# Nanobody substitutions against bacterial N-acetylglutamate synthase

Target, bacterial N-acetylglutamate synthase (possibly a single domain): MANENNIDYDGKSFIPKLNSANGEVSEQTVFHYHQKDTVIWAEYAGGDILKGFLIGTVDEAGMLDFTYQHLNIKKEIKIGKCHSIPVVLKANCIELHEQWQWLNGDHSKGTSILIEI

Starting nanobody: QVQLQESGGGLVQAGGSLRLSCTTSGRTSDIRLLSWFRQAPGEEREFVGAILVIGGITYYADSVKGRFTISRDNAKNTFYLQMNSLKTEDTAVYYCAAITITRRGGWIDAQYWGQGTQVTVSS

Co-folded model of the target and the binder:
Amino acid sequence: MANENNIDYDGKSFIPKLNSANGEVSEQTVFHYHQKDTVIWAEYAGGDILKGFLIGTVDEAGMLDFTYQHLNIKKEIKIGKCHSIPVVLKANCIELHEQWQWLNGDHSKGTSILIEI
Amino acid sequence: QVQLQESGGGLVQAGGSLRLSCTTSGRTSDIRLLSWFRQAPGEEREFVGAILVIGGITYYADSVKGRFTISRDNAKNTFYLQMNSLKTEDTAVYYCAAITITRRGGWIDAQYWGQGTQVTVSS
């Protein structure tokens, strides 16, 4: 059953289960989320990503807005922004349905779905 | 710290069924995700499906949805891939993979792979 209170992201871990072809995260990329009040941040690594960080906000509906940056295996710095919509599954497992856009390079957009593990 | 071994591959006619096993050993309590992948000759490794260890949620690639089912037997530390309505395009080496997560001061993530088992679907 969906929880109408804000989701607490602190200590949750996610992996991508779906990503657009122009994205760089994969099932090998693990995200570790943190939260204090309305501020969220995370670190991520794995697959083609050597190290990444994100920081942003969570609203009263549990939706996230953040910027991210990471260093890929080609040693390129990639920067983007993302809006993330939580979907609560059984056993209170969360999917994050994400709409993102690169802020450097070609400025292309994409989508991804992360799942809590 | 975690070892994975696939078994149950073989030759099967199109339309048939086959069940693969992935036996896990070592620090199996750290496993958070168990996935199946496959790789056909000349192709990149392709995601097939996964099971979240806590909660038991499964999800699959579109190409196998409705035909393949992942399950587990905790008593045997074994995960299964049940493959029904097999097609010749399902021919591949099948791999299981596990993601482990531990927190000891900081996050320690690891991914482990089995050796693969050949599935051949003949017409």
């Amino acid at each position: 059953m969906a929880n109408e209170n804000n989701i607490d992201y602190d200590g949750k871990s996610f992996i991508p289960k779906l990503n657009s072809a122009n994205g760089e995260v994969s099932e090998q990329t693990v995200f570790h989320y943190h939260q204090k009040d309305t501020v969220i941040w995370a670190e991520y690594a794995g697959g083609d990503i050597l190290k990444g960080f994100l920081i942003g906000t969570v609203d009263e509906a549990g939706m996230l807005d953040f910027t991210y940056q990471h260093l890929n295996i080609k040693k390129e710095i990639k920067i983007g922004k993302c809006h993330s919509i939580p979907v609560v599954l059984k056993a209170n497992c969360i999917e994050l349905h994400e709409q993102w856009q690169w802020l450097n390079g070609d400025h292309s957009k994409g989508t991804s779905i992360l799942i809590e593990i | 710290q975690v070892q994975l071994q696939e078994s149950g591959g073989g030759l099967v006619q199109a339309g048939g069924s086959l069940r693969l096993s992935c036996t896990t050993s070592g620090r199996t309590s750290d496993i958070r995700l168990l996935s199946w992948f496959r790789q056909a000759p000349g192709e990149e490794r392709e995601f097939v499906g996964a099971i979240l260890v806590i909660g038991g949620i499964t999800y699959y690639a579109d190409s196998v949805k409705g035909r393949f089912t992942i399950s587990r037997d905790n008593a045997k530390n074994t995960f299964y891939l049940q493959m029904n309505s097999l097609k010749t395009e399902d021919t591949a080496v099948y791999y299981c993979a596990a993601i482990t997560i531990t927190r000891r001061g900081g996050w320690i993530d690891a991914q482990y792979w089995g050796q693969g088992t050949q599935v051949t679907v003949s017409s």

The site lies mostly on the target's β-strands. The binder's CDR1 meets target I15 and I117, the last residue of the chain. CDR2 lies against target K17, L89, K90, C93 and I115, and CDR3 covers target Q28, V30 and H32 and also reaches I117. Residues are numbered sequentially along each chain, not by an antibody scheme.

Every structure and binding outcome here is computed rather than measured. Each step makes substitutions in the best design so far and is compared with it.

## Around the end of the target chain

Step 1. Would I54→R be a gain or a loss for binding to the target?

Prediction: A gain. Binder I54, in CDR2, has no consistent contact with the target, whereas arginine forms a salt bridge with target E116. A long, positively charged side chain probably helps by reaching a polar partner that isoleucine cannot use. R54 is carried forward.

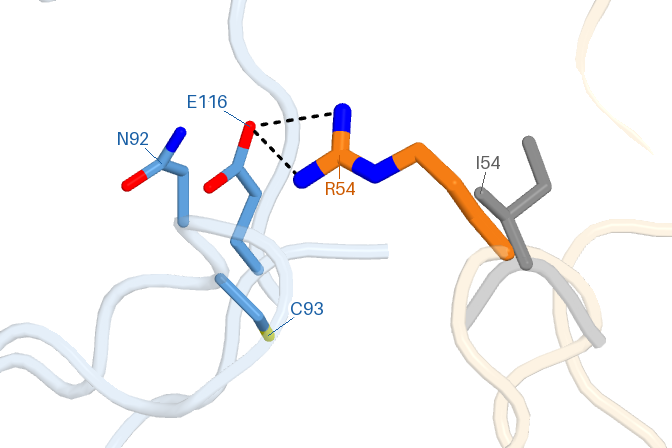
I54→R, with the old side chain in gray, the new one in orange and target N92, C93 and E116 in blue. Dashes in these pictures mark polar contacts in a single prediction; the description keeps to bonds found in a majority of the models.

Step 2. Should R32→V be avoided?

Prediction: Yes, binding drops sharply. Binder R32, in CDR1, rests against target I117 and hydrogen-bonds to its backbone. With valine, the nanobody cannot be placed reliably on the target. A short, nonpolar side chain cannot supply that bond, which may explain the loss. R32 stays.

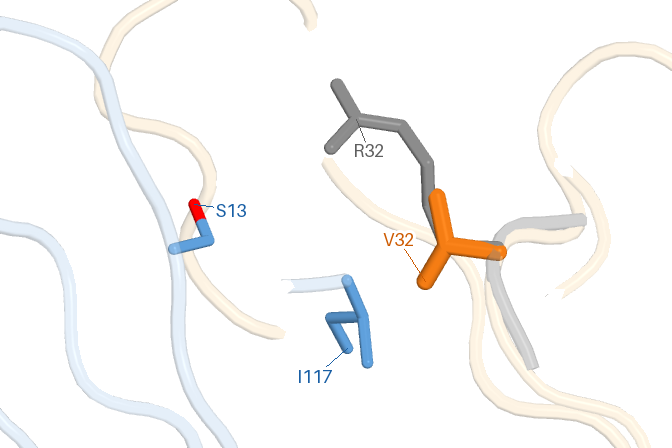
R32→V near target S13 and I117, with the variant laid onto the earlier design's pose.

Step 3. Does Y59→Q/I99→F reduce how well the binder holds onto the target?

Prediction: Yes, the hold is greatly reduced. Binder Y59 lies against target K17 and I115, and binder I99 against target V30. The variant has no dependable modelled position, so its contacts are unknown. Removing one ring could cost packing and adding the other could crowd V30, but the effects cannot be separated. Neither is kept.

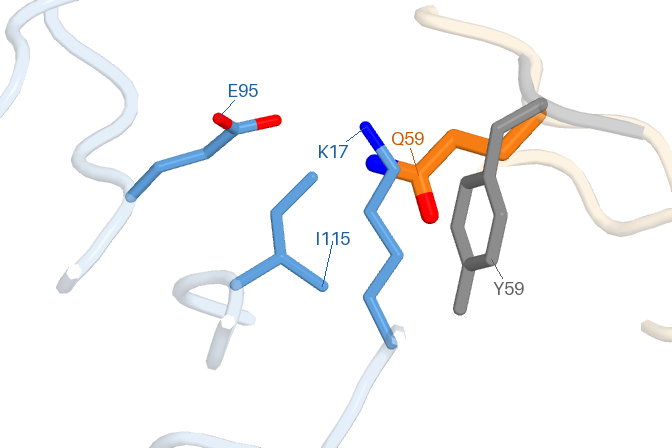
Y59→Q near target K17, E95 and I115, superimposed on the earlier design's pose.

## CDR3 position 109, with CDR1 and CDR2

Step 4. How should L33→F/D109→K rank against the best design so far?

Prediction: Far below it. Binder L33 touches target I15 and I117, while binder D109 touches target V30 and hydrogen-bonds to H32. No trustworthy arrangement emerges for the variant. The extra bulk at 33, the charge reversal at 109 or both could be responsible, and the pair is dropped.

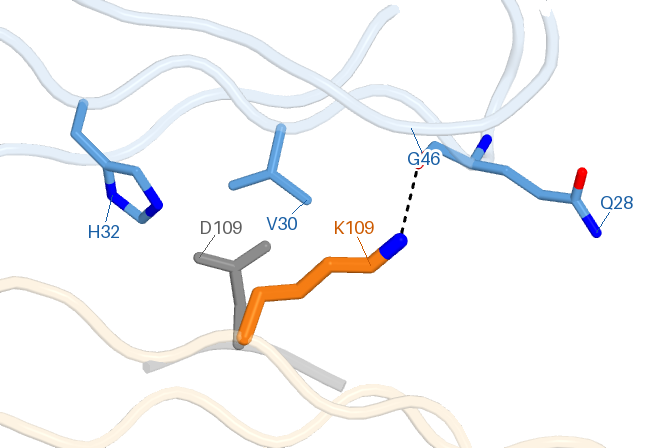
D109→K beside target Q28, V30, H32 and G46.

Step 5. Can L52→I/D109→S be regarded as beneficial for engaging the target?

Prediction: Yes, highly beneficial. Isoleucine at 52 keeps leucine's contact with target I115 and adds I117. Serine at 109 still touches target V30 but gives up the hydrogen bond to H32. Binder R54 also gains a hydrogen bond to the backbone of target A91, and the backbone of binder G55 gains one to target K90. A better hydrophobic fit or the removal of a negative charge could contribute, and both substitutions are carried forward.

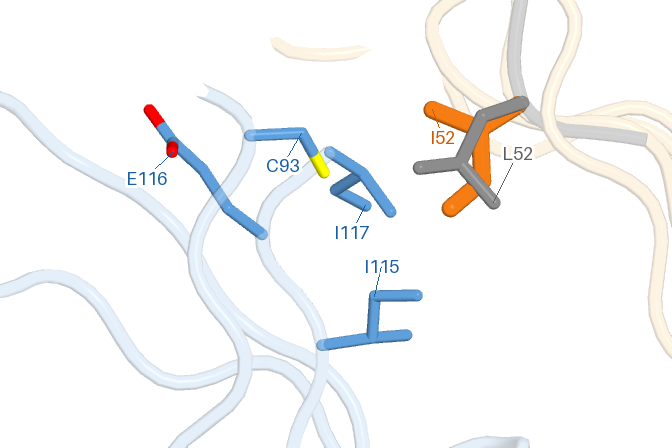
L52→I beside target C93, I115, E116 and I117.

Step 6. Would G55→F/S109→Q be a gain or a loss for binding?

Prediction: A gain. Binder F55 trades glycine's backbone bond with target K90 for packing against C93 and E116. Binder Q109 keeps the contact with target V30 and, being longer than serine, hydrogen-bonds to H32 and the backbone of A45. Meanwhile, binder R54 shifts its hydrogen bond from the backbone of target A91 to that of I117, and binder L33 leaves I117. Either substitution may drive the gain, and both are kept.

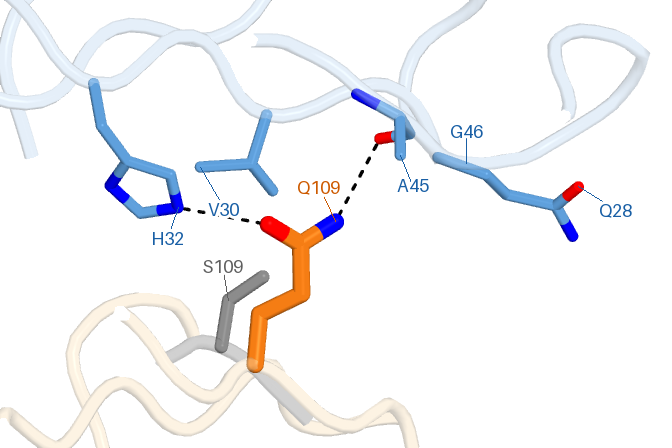
S109→Q among target Q28, V30, H32, A45 and G46.

## Hydrophobic and aromatic contacts of CDR2 and CDR3

Step 7. Should I99→Y/W107→S be avoided?

Prediction: Yes, binding falls steeply. Binder I99 touches only target V30, while tyrosine adds I15 and Q28 and bonds to the Q28 backbone. Binder W107 covers target G11 and H32, while serine only grazes H32. The added contacts do not ensure a better fit: the ring may be too large for position 99, or the lost tryptophan surface may matter. Neither is adopted.

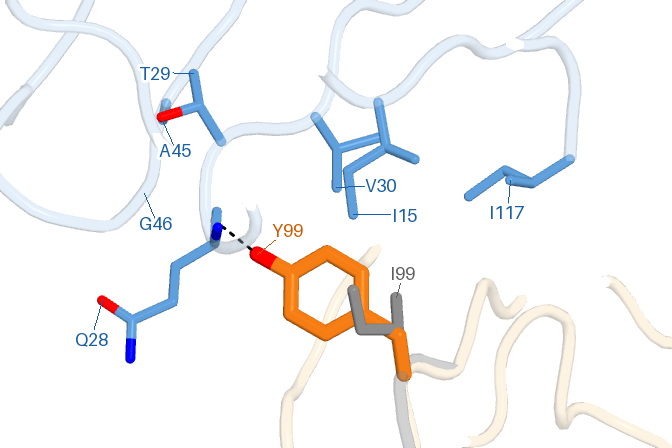
I99→Y with target I15, Q28, V30 and their neighbours.

Step 8. Does F55→R/I101→S loosen the binder's hold on the target?

Prediction: Yes, considerably. Arginine at 55 retains the packing against target C93 and E116, adding a salt bridge to E116 and a hydrogen bond to the A91 backbone. Binder I101 spans target H32 and I117, but serine scarcely reaches H32. Binder F37, in the framework, also loses target E27, and binder I57 loses target L89. Lost packing plausibly outweighs the new polar bonds, though neither substitution is tested alone. F55 and I101 stay.

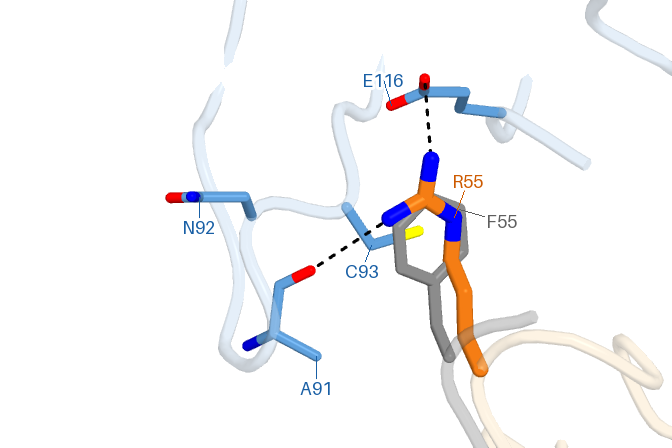
F55→R beside target A91, N92, C93 and E116.

Step 9. Where does W107→E rank against the best design so far?

Prediction: About level with it. Glutamate keeps the contact with target H32 and loses the one with G11. This suggests that neither the large ring nor its reach to G11 is essential, and it casts more suspicion on tyrosine in step 7. W107 remains.

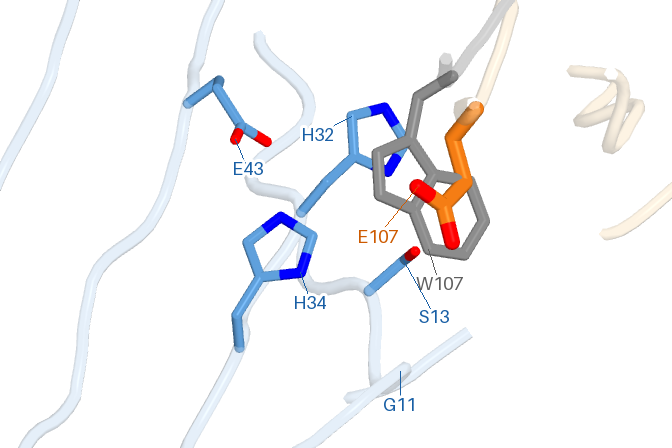
W107→E near target G11, H32, H34 and E43.

Step 10. Is I52→V/F55→H beneficial for engaging the target?

Prediction: No, it is detrimental. Valine at 52 still touches target I115 and I117. Histidine at 55 keeps target C93 but leaves E116 for A91, bonding to its backbone. Binder R54 loses its hydrogen bond to target I117. Both new side chains offer less hydrophobic surface, a possible cause alongside the lost bond. The pair is set aside.

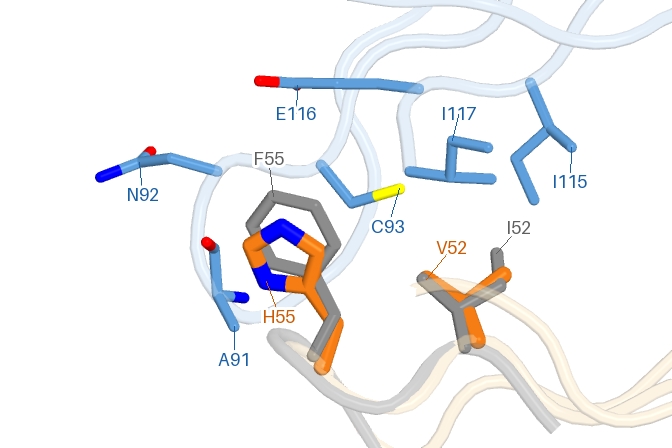
I52→V/F55→H with target A91, C93, I115, E116 and I117.

Step 11. Would W107→T/Q109→W be a gain or a loss for binding?

Prediction: A loss. Threonine at 107 keeps target H32 but not G11. Tryptophan at 109 lies against target V30, H32 and G46 without glutamine's hydrogen bonds to H32 and A45. Since step 9 gives up G11 at no clear cost, position 109 is the likelier cause. Neither substitution is retained.

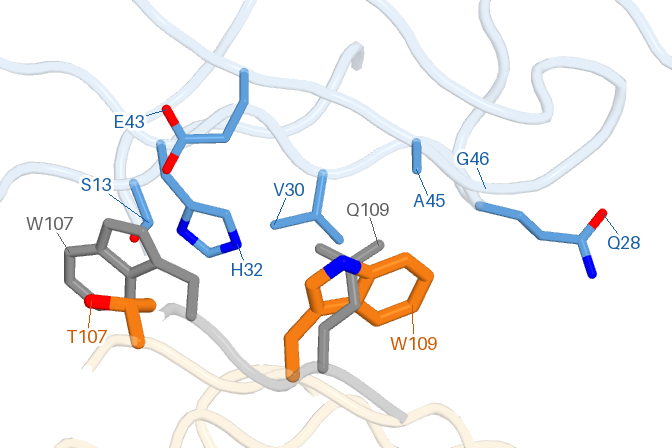
W107→T/Q109→W with target V30, H32, E43, A45 and G46.

Step 12. Should Y59→Q/W107→S be avoided?

Prediction: Yes, binding drops. Glutamine at 59 keeps target K17 but loses I115, and serine at 107 keeps target H32 but loses G11. Binder I57 also comes away from target L89 and K90. The tyrosine ring may both cover I115 and help seat CDR2, although the paired substitution leaves this uncertain. Y59 and W107 stay.

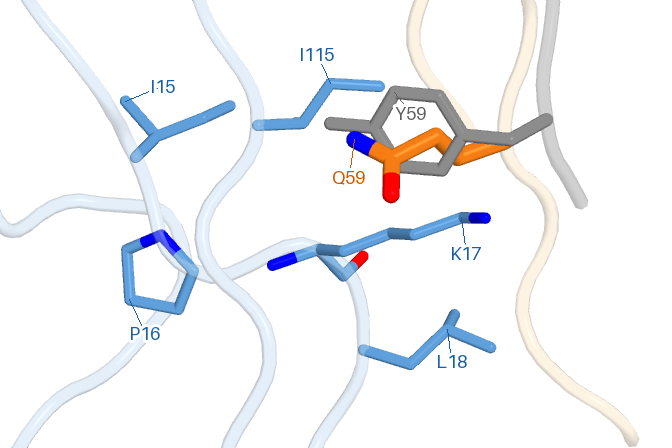
Y59→Q near target I15, K17 and I115.

## The surface around target V30 and H32

Step 13. Does I101→Y reduce how well the binder holds onto the target?

Prediction: Yes, the hold is reduced. Tyrosine keeps isoleucine's contacts with target H32 and I117, adds S13 and V30, and bonds to the I117 backbone. Binder W107 also gains target E43. However, binder R32 loses both its packing and its hydrogen bond at I117, and binder R54 loses its bond there too. Tyrosine appears to displace interactions worth more than those it brings, so I101 stays.

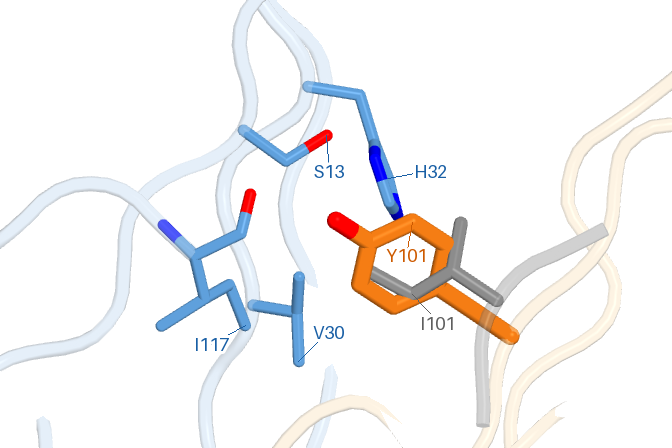
I101→Y among target S13, V30, H32 and I117.

Step 14. How should Q109→L rank against the best design so far?

Prediction: Far below it. Leucine preserves the contact with target V30 but cannot hydrogen-bond to H32 or the A45 backbone. The side chains are similar in size and nothing else is substituted, so glutamine's neutral, hydrogen-bonding amide is probably what matters. Q109 is retained.

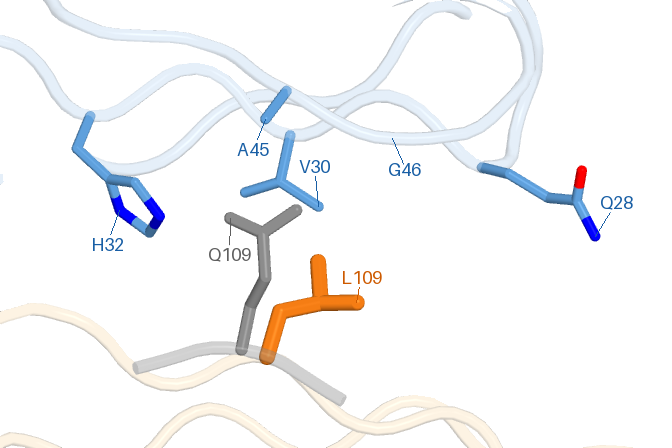
Q109→L beside target V30, H32, A45 and G46.

Step 15. Can W107→N be regarded as beneficial for engaging the target?

Prediction: No, it makes little difference. Like glutamate, asparagine touches target H32 and gives up G11. An aromatic, an acidic and a neutral polar residue thus fare alike, which points to a tolerant position. The design keeps W107.

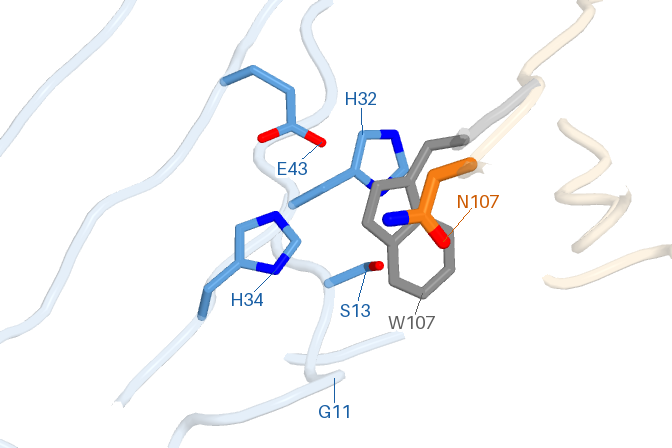
W107→N near target G11, H32, H34 and E43.

## CDR3 together with the other loops

Step 16. Would L33→Q/I101→M be a gain or a loss for binding?

Prediction: A loss. Glutamine at 33 still touches target I15, and methionine at 101 adds target S13 to H32 and I117. Binder F37 loses target E27, and binder W107 loses target G11. These contacts do not clearly explain the result. A polar amide may suit I15 poorly, or flexible methionine may fit less snugly than isoleucine. Neither is kept.

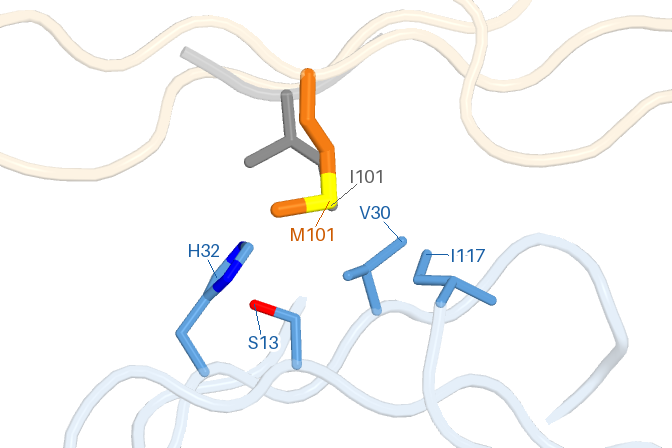
I101→M among target S13, V30, H32 and I117.

Step 17. Should R32→F/Q109→F be avoided?

Prediction: Yes, binding drops a great deal. Phenylalanine at 32 rests on target I117 without arginine's hydrogen bond. At 109, it meets target V30, A45 and G46 without glutamine's bonds. Binder I101 also loses target H32, and binder W107 loses target G11. In line with steps 2 and 14, nonpolar side chains seem a poor replacement at these positions. R32 and Q109 stay.

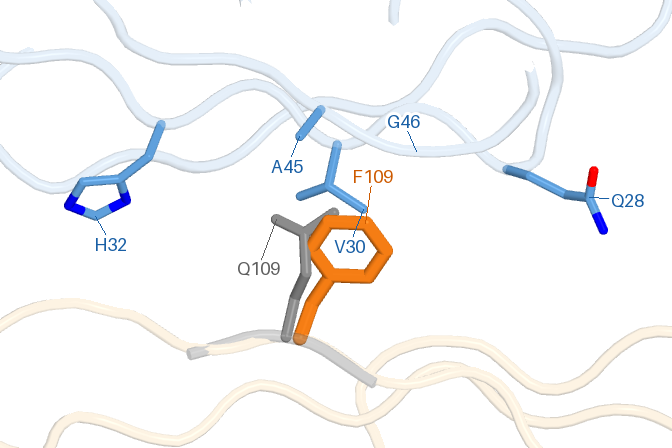
Q109→F beside target V30, H32, A45 and G46.

Step 18. Does F55→Y/I99→L weaken the binder's hold on the target?

Prediction: No, the hold is essentially unaffected. Tyrosine at 55 keeps the packing against target C93 and E116 and adds a hydrogen bond to E116. Leucine at 99 meets target V30 as isoleucine does. Both conservative substitutions seem tolerated, though opposing effects could cancel. F55 and I99 remain.

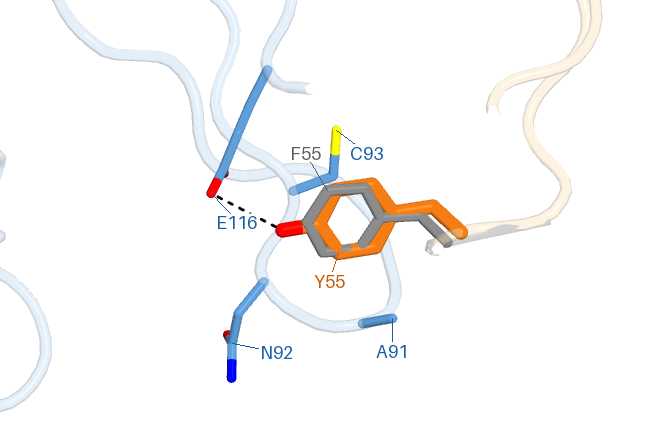
F55→Y beside target A91, N92, C93 and E116.

## The whole interface

The best design overall comes from step 6 and carries L52→I/I54→R/G55→F/D109→Q. It is predicted to bind far better than the start, and its interface is modelled with confidence.

Its sequence: QVQLQESGGGLVQAGGSLRLSCTTSGRTSDIRLLSWFRQAPGEEREFVGAIIVRFGITYYADSVKGRFTISRDNAKNTFYLQMNSLKTEDTAVYYCAAITITRRGGWIQAQYWGQGTQVTVSS

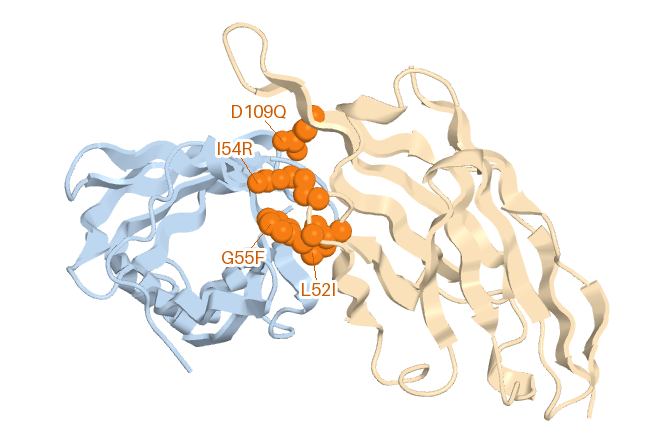
The final complex, with the target in pale blue, the binder in pale orange and the side chains that differ from the start as orange spheres.

The predictions favor hydrophobic packing combined with hydrogen bonds to the target's backbone. Single substitutions give the clearest support for binder R32 and R54, which both bond to the backbone of target I117 in the final model, and for binder Q109, which bonds to target H32 and the A45 backbone.

For packing, they favor isoleucine at binder 52 against target I115 and I117, phenylalanine or tyrosine at 55 against C93 and E116, and tyrosine at 59 against K17 and I115. Aliphatic residues suit binder 33, 99 and 101, over target I15, V30 and H32 respectively. Most of these preferences rest on paired substitutions and are less certain. Binder 107 accepts glutamate or asparagine in place of tryptophan.

The predictions disfavor nonpolar replacements at binder 32 and 109, aromatic rings at 99 and 101, and, more tentatively, polar replacements at 33, 59 and 101. An added contact is no guarantee of better predicted binding, especially when it displaces the arginines from target I117.